# Substitutions in a minibinder against a Vagococcus NTPase

This site on a Vagococcus NTPase posed a problem of mixed chemistry: charged side chains sat right beside hydrophobic patches, so a binder had to cover the nonpolar surface without stranding charges away from water.

Target sequence: MKFFLEGPKLIGKSTLIREQLLMTDYRVGGFYVQRLLSENDQVMGFQLRSAESLLLKTSSYEWTEEACFLRRVNGQMVPDLKVFENVGRHLLEQAVNQSFDVILLDEIGGLELQVPDFYRPLLQLLNSSQKIIGVYKSFENYQQLARRQRVKVTAQRREIERLIHGSCLTVDDHLDRTTAKVSDYLNGSI

Starting binder, 63 residues: DDYDDWEEDEEDIRKFRRRQLRQMYRRFLRMYRKFIKQHGGSREAIKKFLKMYRQMLKLYLNQ

The two are predicted to dock like this:
């Protein structure tokens, strides 16, 4: 069973899912993307983190360059696709090979789809019986990424969309309704 | 987090973070009530909720 959110950037999709997961006692596998900010709230990069770190009391929110797949260098965001090849692949393999209550995939549908050693285990996971919740990059957000980073993963996106068909909710301004659907999904009501 | 947002300026990021934090505070009573319904209203349950709520605040602050 799968449940994905998509929608405009900066409306709180990831925050909503993380908030609801923290209210459960689930063992959460998979990953999430963490925006990294300077002291002046400038975006410095994006880190791929283990979903299990959401439950850590000592929190690893301190700035680190580990597992940064995008970093600001001289005013430009520079990708490091090896993060998906190594860290990302490992997290997906764990998701397939271990017993988790739910798998978090936040976010898929972009840069990571260029990496076969990530994309193949991602498809394996999406074809599994595992309970999955995540964020799927909207077509509009993908177009911005594709232009800026010269990324072409249309075929890979089409395959993922075929696998998640009917399980992707477009988020609107009424986050309370979306929150209820996420909660119902996580609690097994749907 | 959406990672194609590097074009957003610092003001847009601050606005987003403030909005998310305000929504978290507004939802505090709903979250508390839901937690107590699921776990009871003992002193221990209240302490557990406050610990969870602090962890959620850290997530908002690190957006």
């Amino acid at each position: 069973m799968k449940f994905f959110l998509e929608g405009p950037k900066l409306i709180g999709k990831s925050t909503l899912i993380r908030e609801q997961l923290l209210m459960t006692d689930y063992r959460v596998g998979g990953f999430y993307v963490q925006r990294l900010l300077s002291e002046n709230d400038q975006v410095m990069g994006f880190q791929l983190r283990s979903a299990e770190s959401l439950l850590l009391k000592t929190s690893s929110y301190e700035w680190t360059e580990e597992a940064c797949f995008l970093r600001r260098v001289n005013g430009q965001m520079v990708p490091d696709l090896k993060v998906f090849e190594n860290v990302g692949r490992h997290l997906l393999e764990q998701a397939v090979n271990q017993s988790f209550d739910v798998i978090l995939l936040d976010e898929i549908g972009g840069l990571e789809l260029q990496v076969p050693d990530f994309y193949r285990p991602l498809l394996q996971l999406l074809n599994s019986s595992q309970k999955i919740i995540g964020v799927y990059k909207s077509f509009e957000n993908y177009q911005q990424l594709a232009r800026r980073q010269r990324v072409k993963v249309t075929a890979q996106r089409r395959e993922i969309e075929r696998l998640i068909h009917g399980s992707c909710l477009t988020v609107d301004d009424h986050l309370d309704r979306t929150t209820a659907k996420v909660s119902d999904y996580l609690n097994g009501s749907i | 987090d959406d990672y194609d947002d590097w074009e957003e300026d610092e003001e847009d990021i601050r606005k987003f973070r403030r909005r998310q934090l305000r929504q978290m505070y507004r939802r505090f009573l709903r979250m508390y009530r839901k937690f107590i319904k699921q776990h009871g209203g003992s002193r221990e349950a209240i302490k557990k909720f406050l610990k969870m709520y602090r962890q959620m605040l850290k997530l908002y602050l690190n957006q």

All structures and effects on binding here were computed, and none was checked by experiment. Each variant was built on, and compared with, the best design so far, which I call the template.

## 1. Y60K

Scoring Y60K suggested far poorer binding to the target. Binder Y60 had rested against target T15 and hydrogen-bonded to target E19. Lysine might seem a natural partner for that glutamate, but the variant could not be placed reliably on the target. Possibly a flexible chain could not replace a rigid ring that supplied both packing and a hydroxyl.

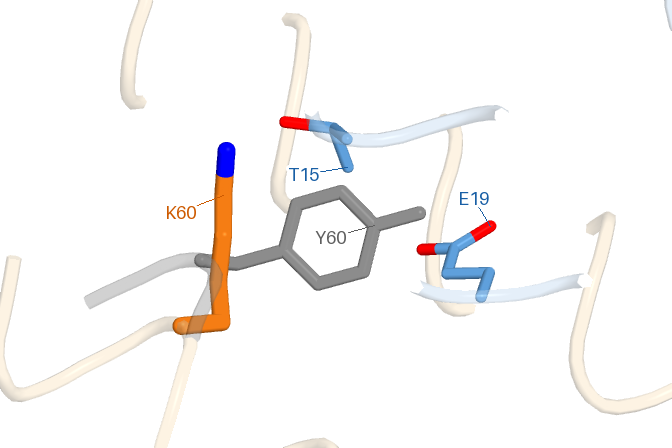
Binder Y60K beside target T15 and E19, with the old side chain gray, the new one orange and target residues blue. In every panel, a dashed line is a polar contact in that particular model; the text follows the consensus of the predictions, so the two can differ.

## 2. F16L and K58R

According to the prediction, F16L with K58R made the binder worse at holding the target. Binder F16 had covered the target loop at L10, I11 and G12, while binder K58 only grazed target K57. The new complex was too uncertain to interpret. Leucine may have covered the loop less well, but the two substitutions were not separated.

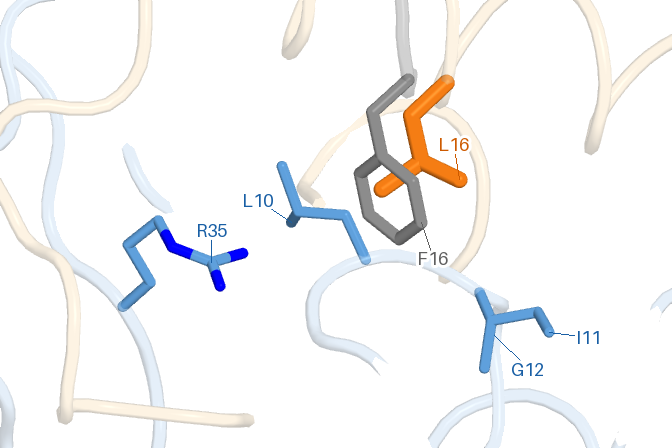
Binder F16L near target L10, I11 and G12.

## 3. D4E and R14P

For D4E with R14P, the computed effect was unfavorable for binding. Binder D4 had formed a salt bridge with target K137, and binder R14 had bridged to target D41 and hydrogen-bonded to the N40 backbone. No dependable binding geometry emerged. Glutamate kept the charge, so I suspected the proline, which removed a cation and tends to disrupt helices.

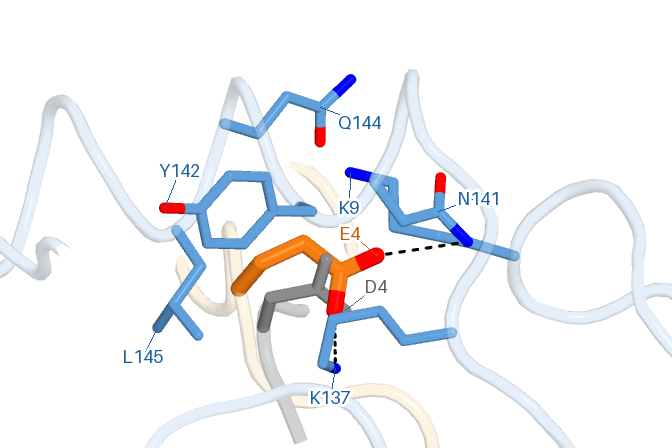
Binder D4E near target K9, K137 and N141.

## 4. Q55H

Scoring Q55H suggested essentially unchanged binding. Like the glutamine, the binder's histidine lay against target L22, and it added a hydrogen bond to the target L54 backbone. That bond may only have repaid the cost of displacing water. The template stayed.

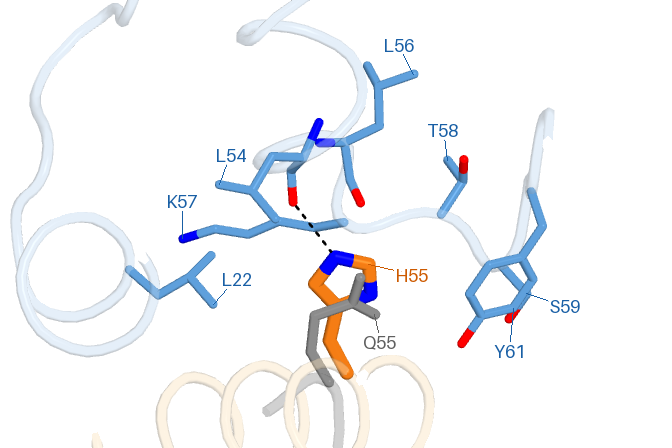
Binder Q55H near target L22 and L54.

## 5. E7D and F16Y

E7D with F16Y left the binder predicted to be no better or worse at holding the target, and was not kept. The shorter acid retained its salt bridge with target R148. Binder Y16 still covered target L10 and G12, though no longer I11. Preserving the charge and the ring apparently sufficed.

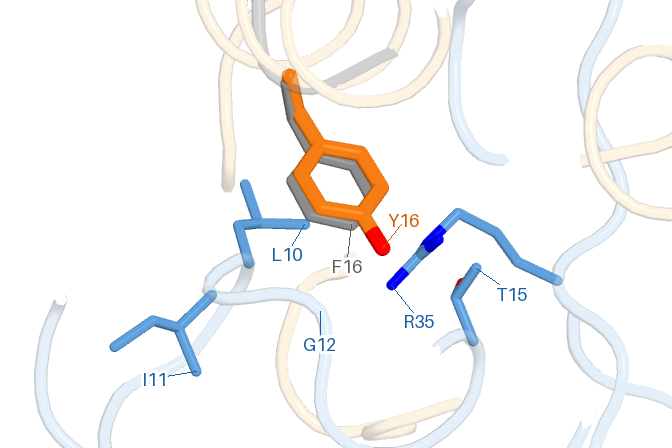
Binder F16Y near target L10, I11 and G12.

## 6. D5Y and L59A

The modeled effect of D5Y with L59A was unfavorable for binding. Binder D5 had only brushed target K9, whereas binder L59, on the third helix, had packed against target L54 and Y61. The variant's placement was unreliable, leaving both tyrosine crowding and lost leucine packing as possible causes.

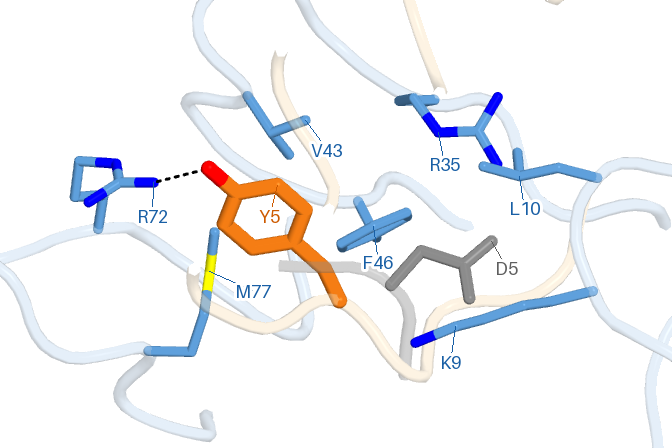
Binder D5Y near target K9, L10 and R35.

## 7. E8A and R17A

Scoring E8A with R17A suggested about the same binding, so the template stayed. Binder E8 had lacked a steady partner, and alanine scarcely reached target L10 and V43. Binder R17 lost its packing on target L37 and its salt bridge to D41. New contacts from binder D5 and W6 to target F46 may have compensated.

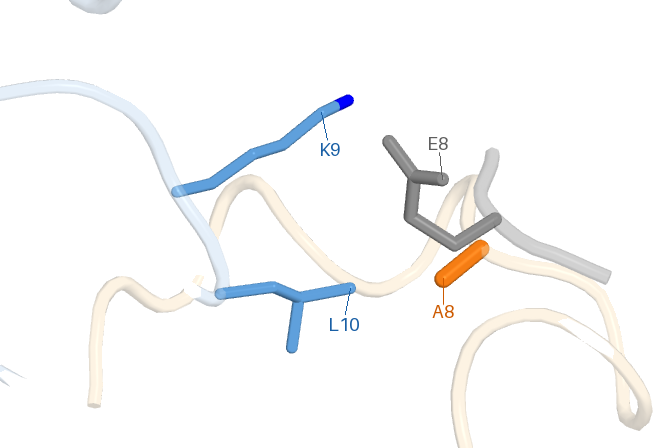
Binder E8A near target K9 and L10.

## 8. K58D

According to the prediction, K58D made the binder better at holding the target, and it became the template. The lysine had skimmed target K57, and the aspartate merely skimmed target Y61, so direct contacts explained little. Removing a positive charge near target K57 plausibly eased repulsion. Nearby, binder L59 shifted from target L54 to R18.

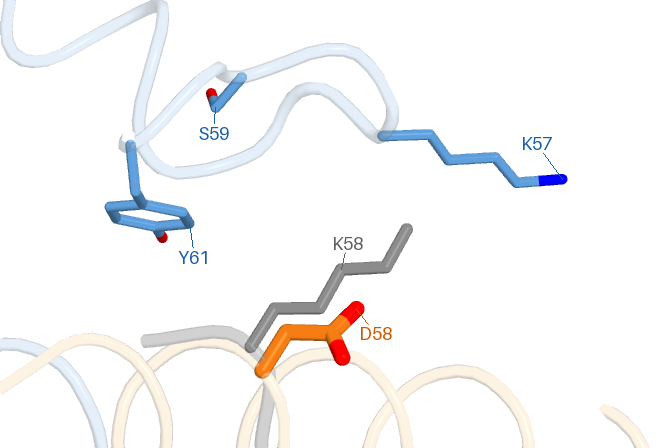
Binder K58D near target K57, S59 and Y61.

## 9. R14A and Q63R

For R14A with Q63R, the predicted effect on binding was unfavorable. Alanine gave up the binder's salt bridge to target D41 and its hydrogen bond to the N40 backbone. At the binder's C-terminus, arginine lost the glutamine's hydrogen bond to target T15 and brought a like charge close to target R18. Either could have hurt.

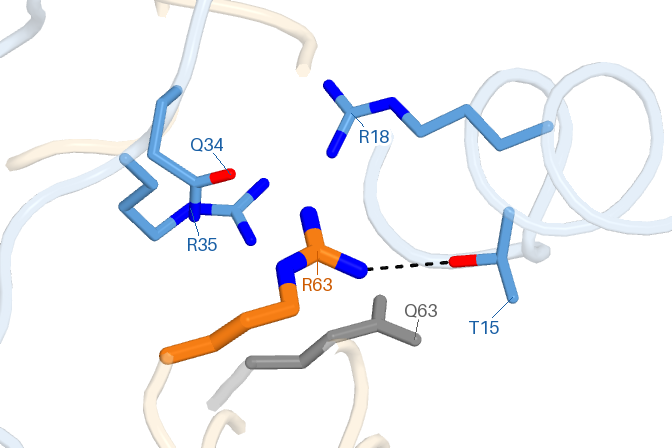
Binder Q63R near target T15 and R18.

## 10. I13V and R17Y

Scoring I13V with R17Y suggested poorer binding. The smaller binder V13 touched target L37 instead of V43. Binder Y17 traded the salt bridge with target D41 for packing on L37 and a hydrogen bond to R35. Since losing R17 had been tolerated in variant 7, the shortened isoleucine or the added ring seemed likelier causes than the missing charge.

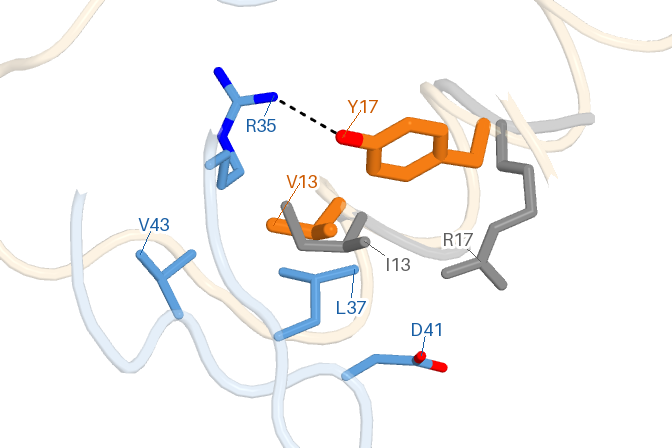
Binder I13V and R17Y near target R35, L37, D41 and V43.

## 11. W6Y and D12T

W6Y with D12T was predicted to make the binder better at holding the target, and both were carried forward. Binder W6 had packed on target M77, L145, R148 and Q149. Tyrosine kept M77, R148 and the backbone hydrogen bond to target R72, while reaching F46 and L70 and hydrogen-bonding to Q149. Its smaller, hydroxyl-tipped ring may have suited this partly polar pocket. Binder T12 only grazed target L10, replacing an aspartate with no steady partner, but a contribution from it could not be excluded.

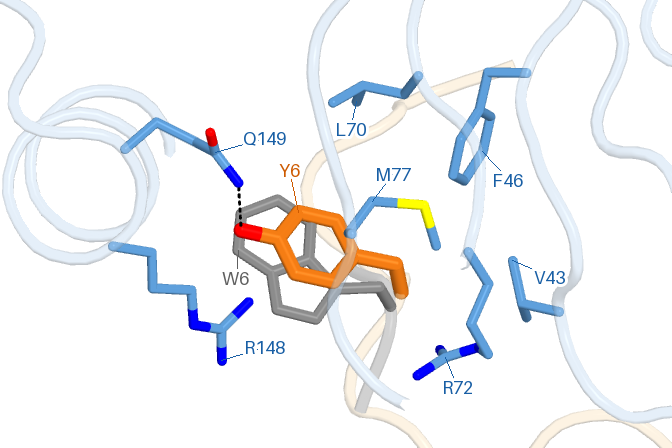
Binder W6Y among target F46, L70, R72, M77, R148 and Q149.

## 12. D5S and M52V

The computed effect of D5S with M52V was favorable for binding, and this became the template. By now binder D5 packed on target K9 and L10 and formed a salt bridge with R35. Serine kept L10 and hydrogen-bonded to R35, perhaps relieving charge crowding in the binder's acidic N-terminus. Valine at binder position 52 contacted target L22 instead of M23, which binder F35 now reached. Neither substitution was tested alone.

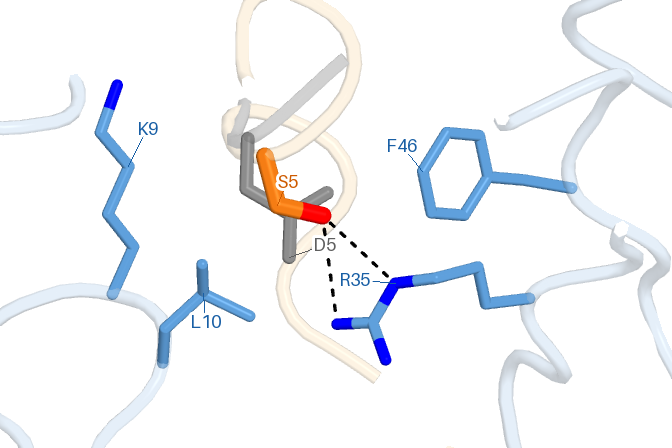
Binder D5S near target K9, L10 and R35.

## 13. K34Q

Scoring K34Q suggested binding was about unchanged, and it was set aside. The binder's glutamine kept the lysine's hydrogen bond to target S183 and added packing on M23. A neutral polar group apparently served as well as a charged one.

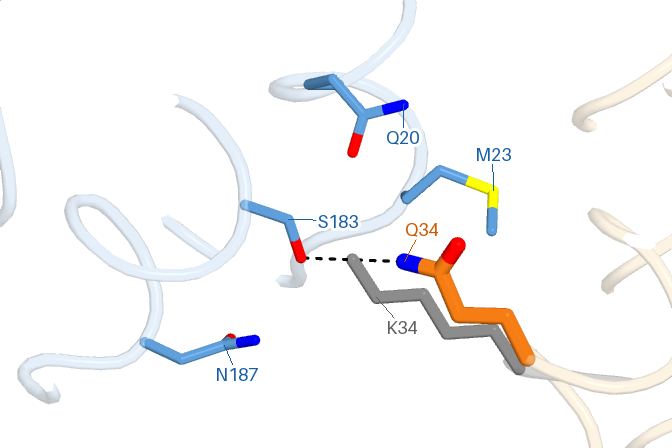
Binder K34Q near target Q20, M23 and S183.

## 14. F35I and N62L

According to the prediction, F35I with N62L made the binder much worse at holding the target. Isoleucine lost the ring's contact with target M23, and leucine left target Y61 to hover by the polar T58, S59 and S60. Binder M31 and K34 also lost contacts with target E19 and S183, respectively. The second helix may have loosened, though the blame could not be divided.

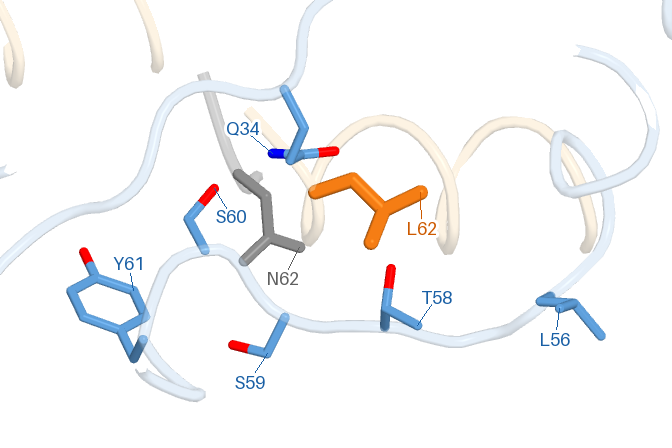
Binder N62L near target T58, S59, S60 and Y61.

## 15. K34Q and M56I

For K34Q with M56I, the modeled effect was favorable for binding, and both were kept. Binder Q34 packed on target M23 and hydrogen-bonded to Q20 as well as S183. Binder I56 covered target E19, L22 and M23, just as methionine had. Because K34Q alone had been neutral on this template, the gain pointed to M56I or the combination. The stiffer, branched side chain may have settled the neighboring packing, as binder V52 now also reached target M23.

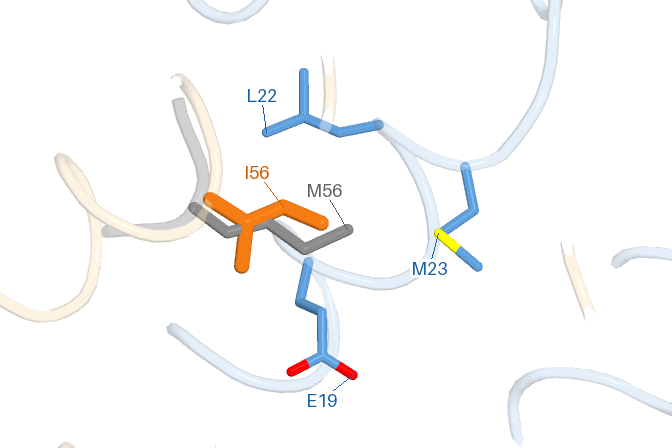
Binder M56I near target E19, L22 and M23.

## What the predictions favored

Variant 15 was the best design, with far better predicted binding than the start and a confidently modeled interface. It carried D5S, W6Y, D12T, K34Q, M52V, M56I and K58D.

Final binder: DDYDSYEEDEETIRKFRRRQLRQMYRRFLRMYRQFIKQHGGSREAIKKFLKVYRQILDLYLNQ

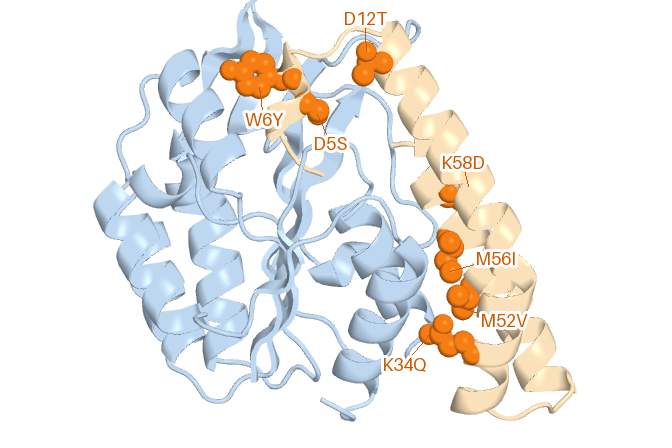
The final complex, with the target pale blue, the binder pale orange and side chains changed from the start as orange spheres.

At the binder's N-terminus, the predictions favored acids facing basic target residues: D1 with R18, D2 with K13 and R35, D4 with K137, and E7 with R148. Between them, binder Y3 and Y6 packed around target F46 and L70, with a small polar residue at position 5.

Along the second helix, the favored designs kept I13 and an aromatic residue at 16 against the target's L10 loop, and R14 against target D41. Target L22 and M23 suited a nonpolar cluster of binder M31, F35, V52, I56 and L59, edged by a hydrogen-bonding residue at 34. Binder Y60 met target T15 and E19, and position 58 did better acidic than basic.

The clearest thing to avoid was lysine in place of binder Y60. On weaker evidence from paired substitutions, the predictions also disfavored removing R14, shrinking I13 or L59, losing the rings at 16 or 35, and placing leucine at 62 or a positive charge at 63.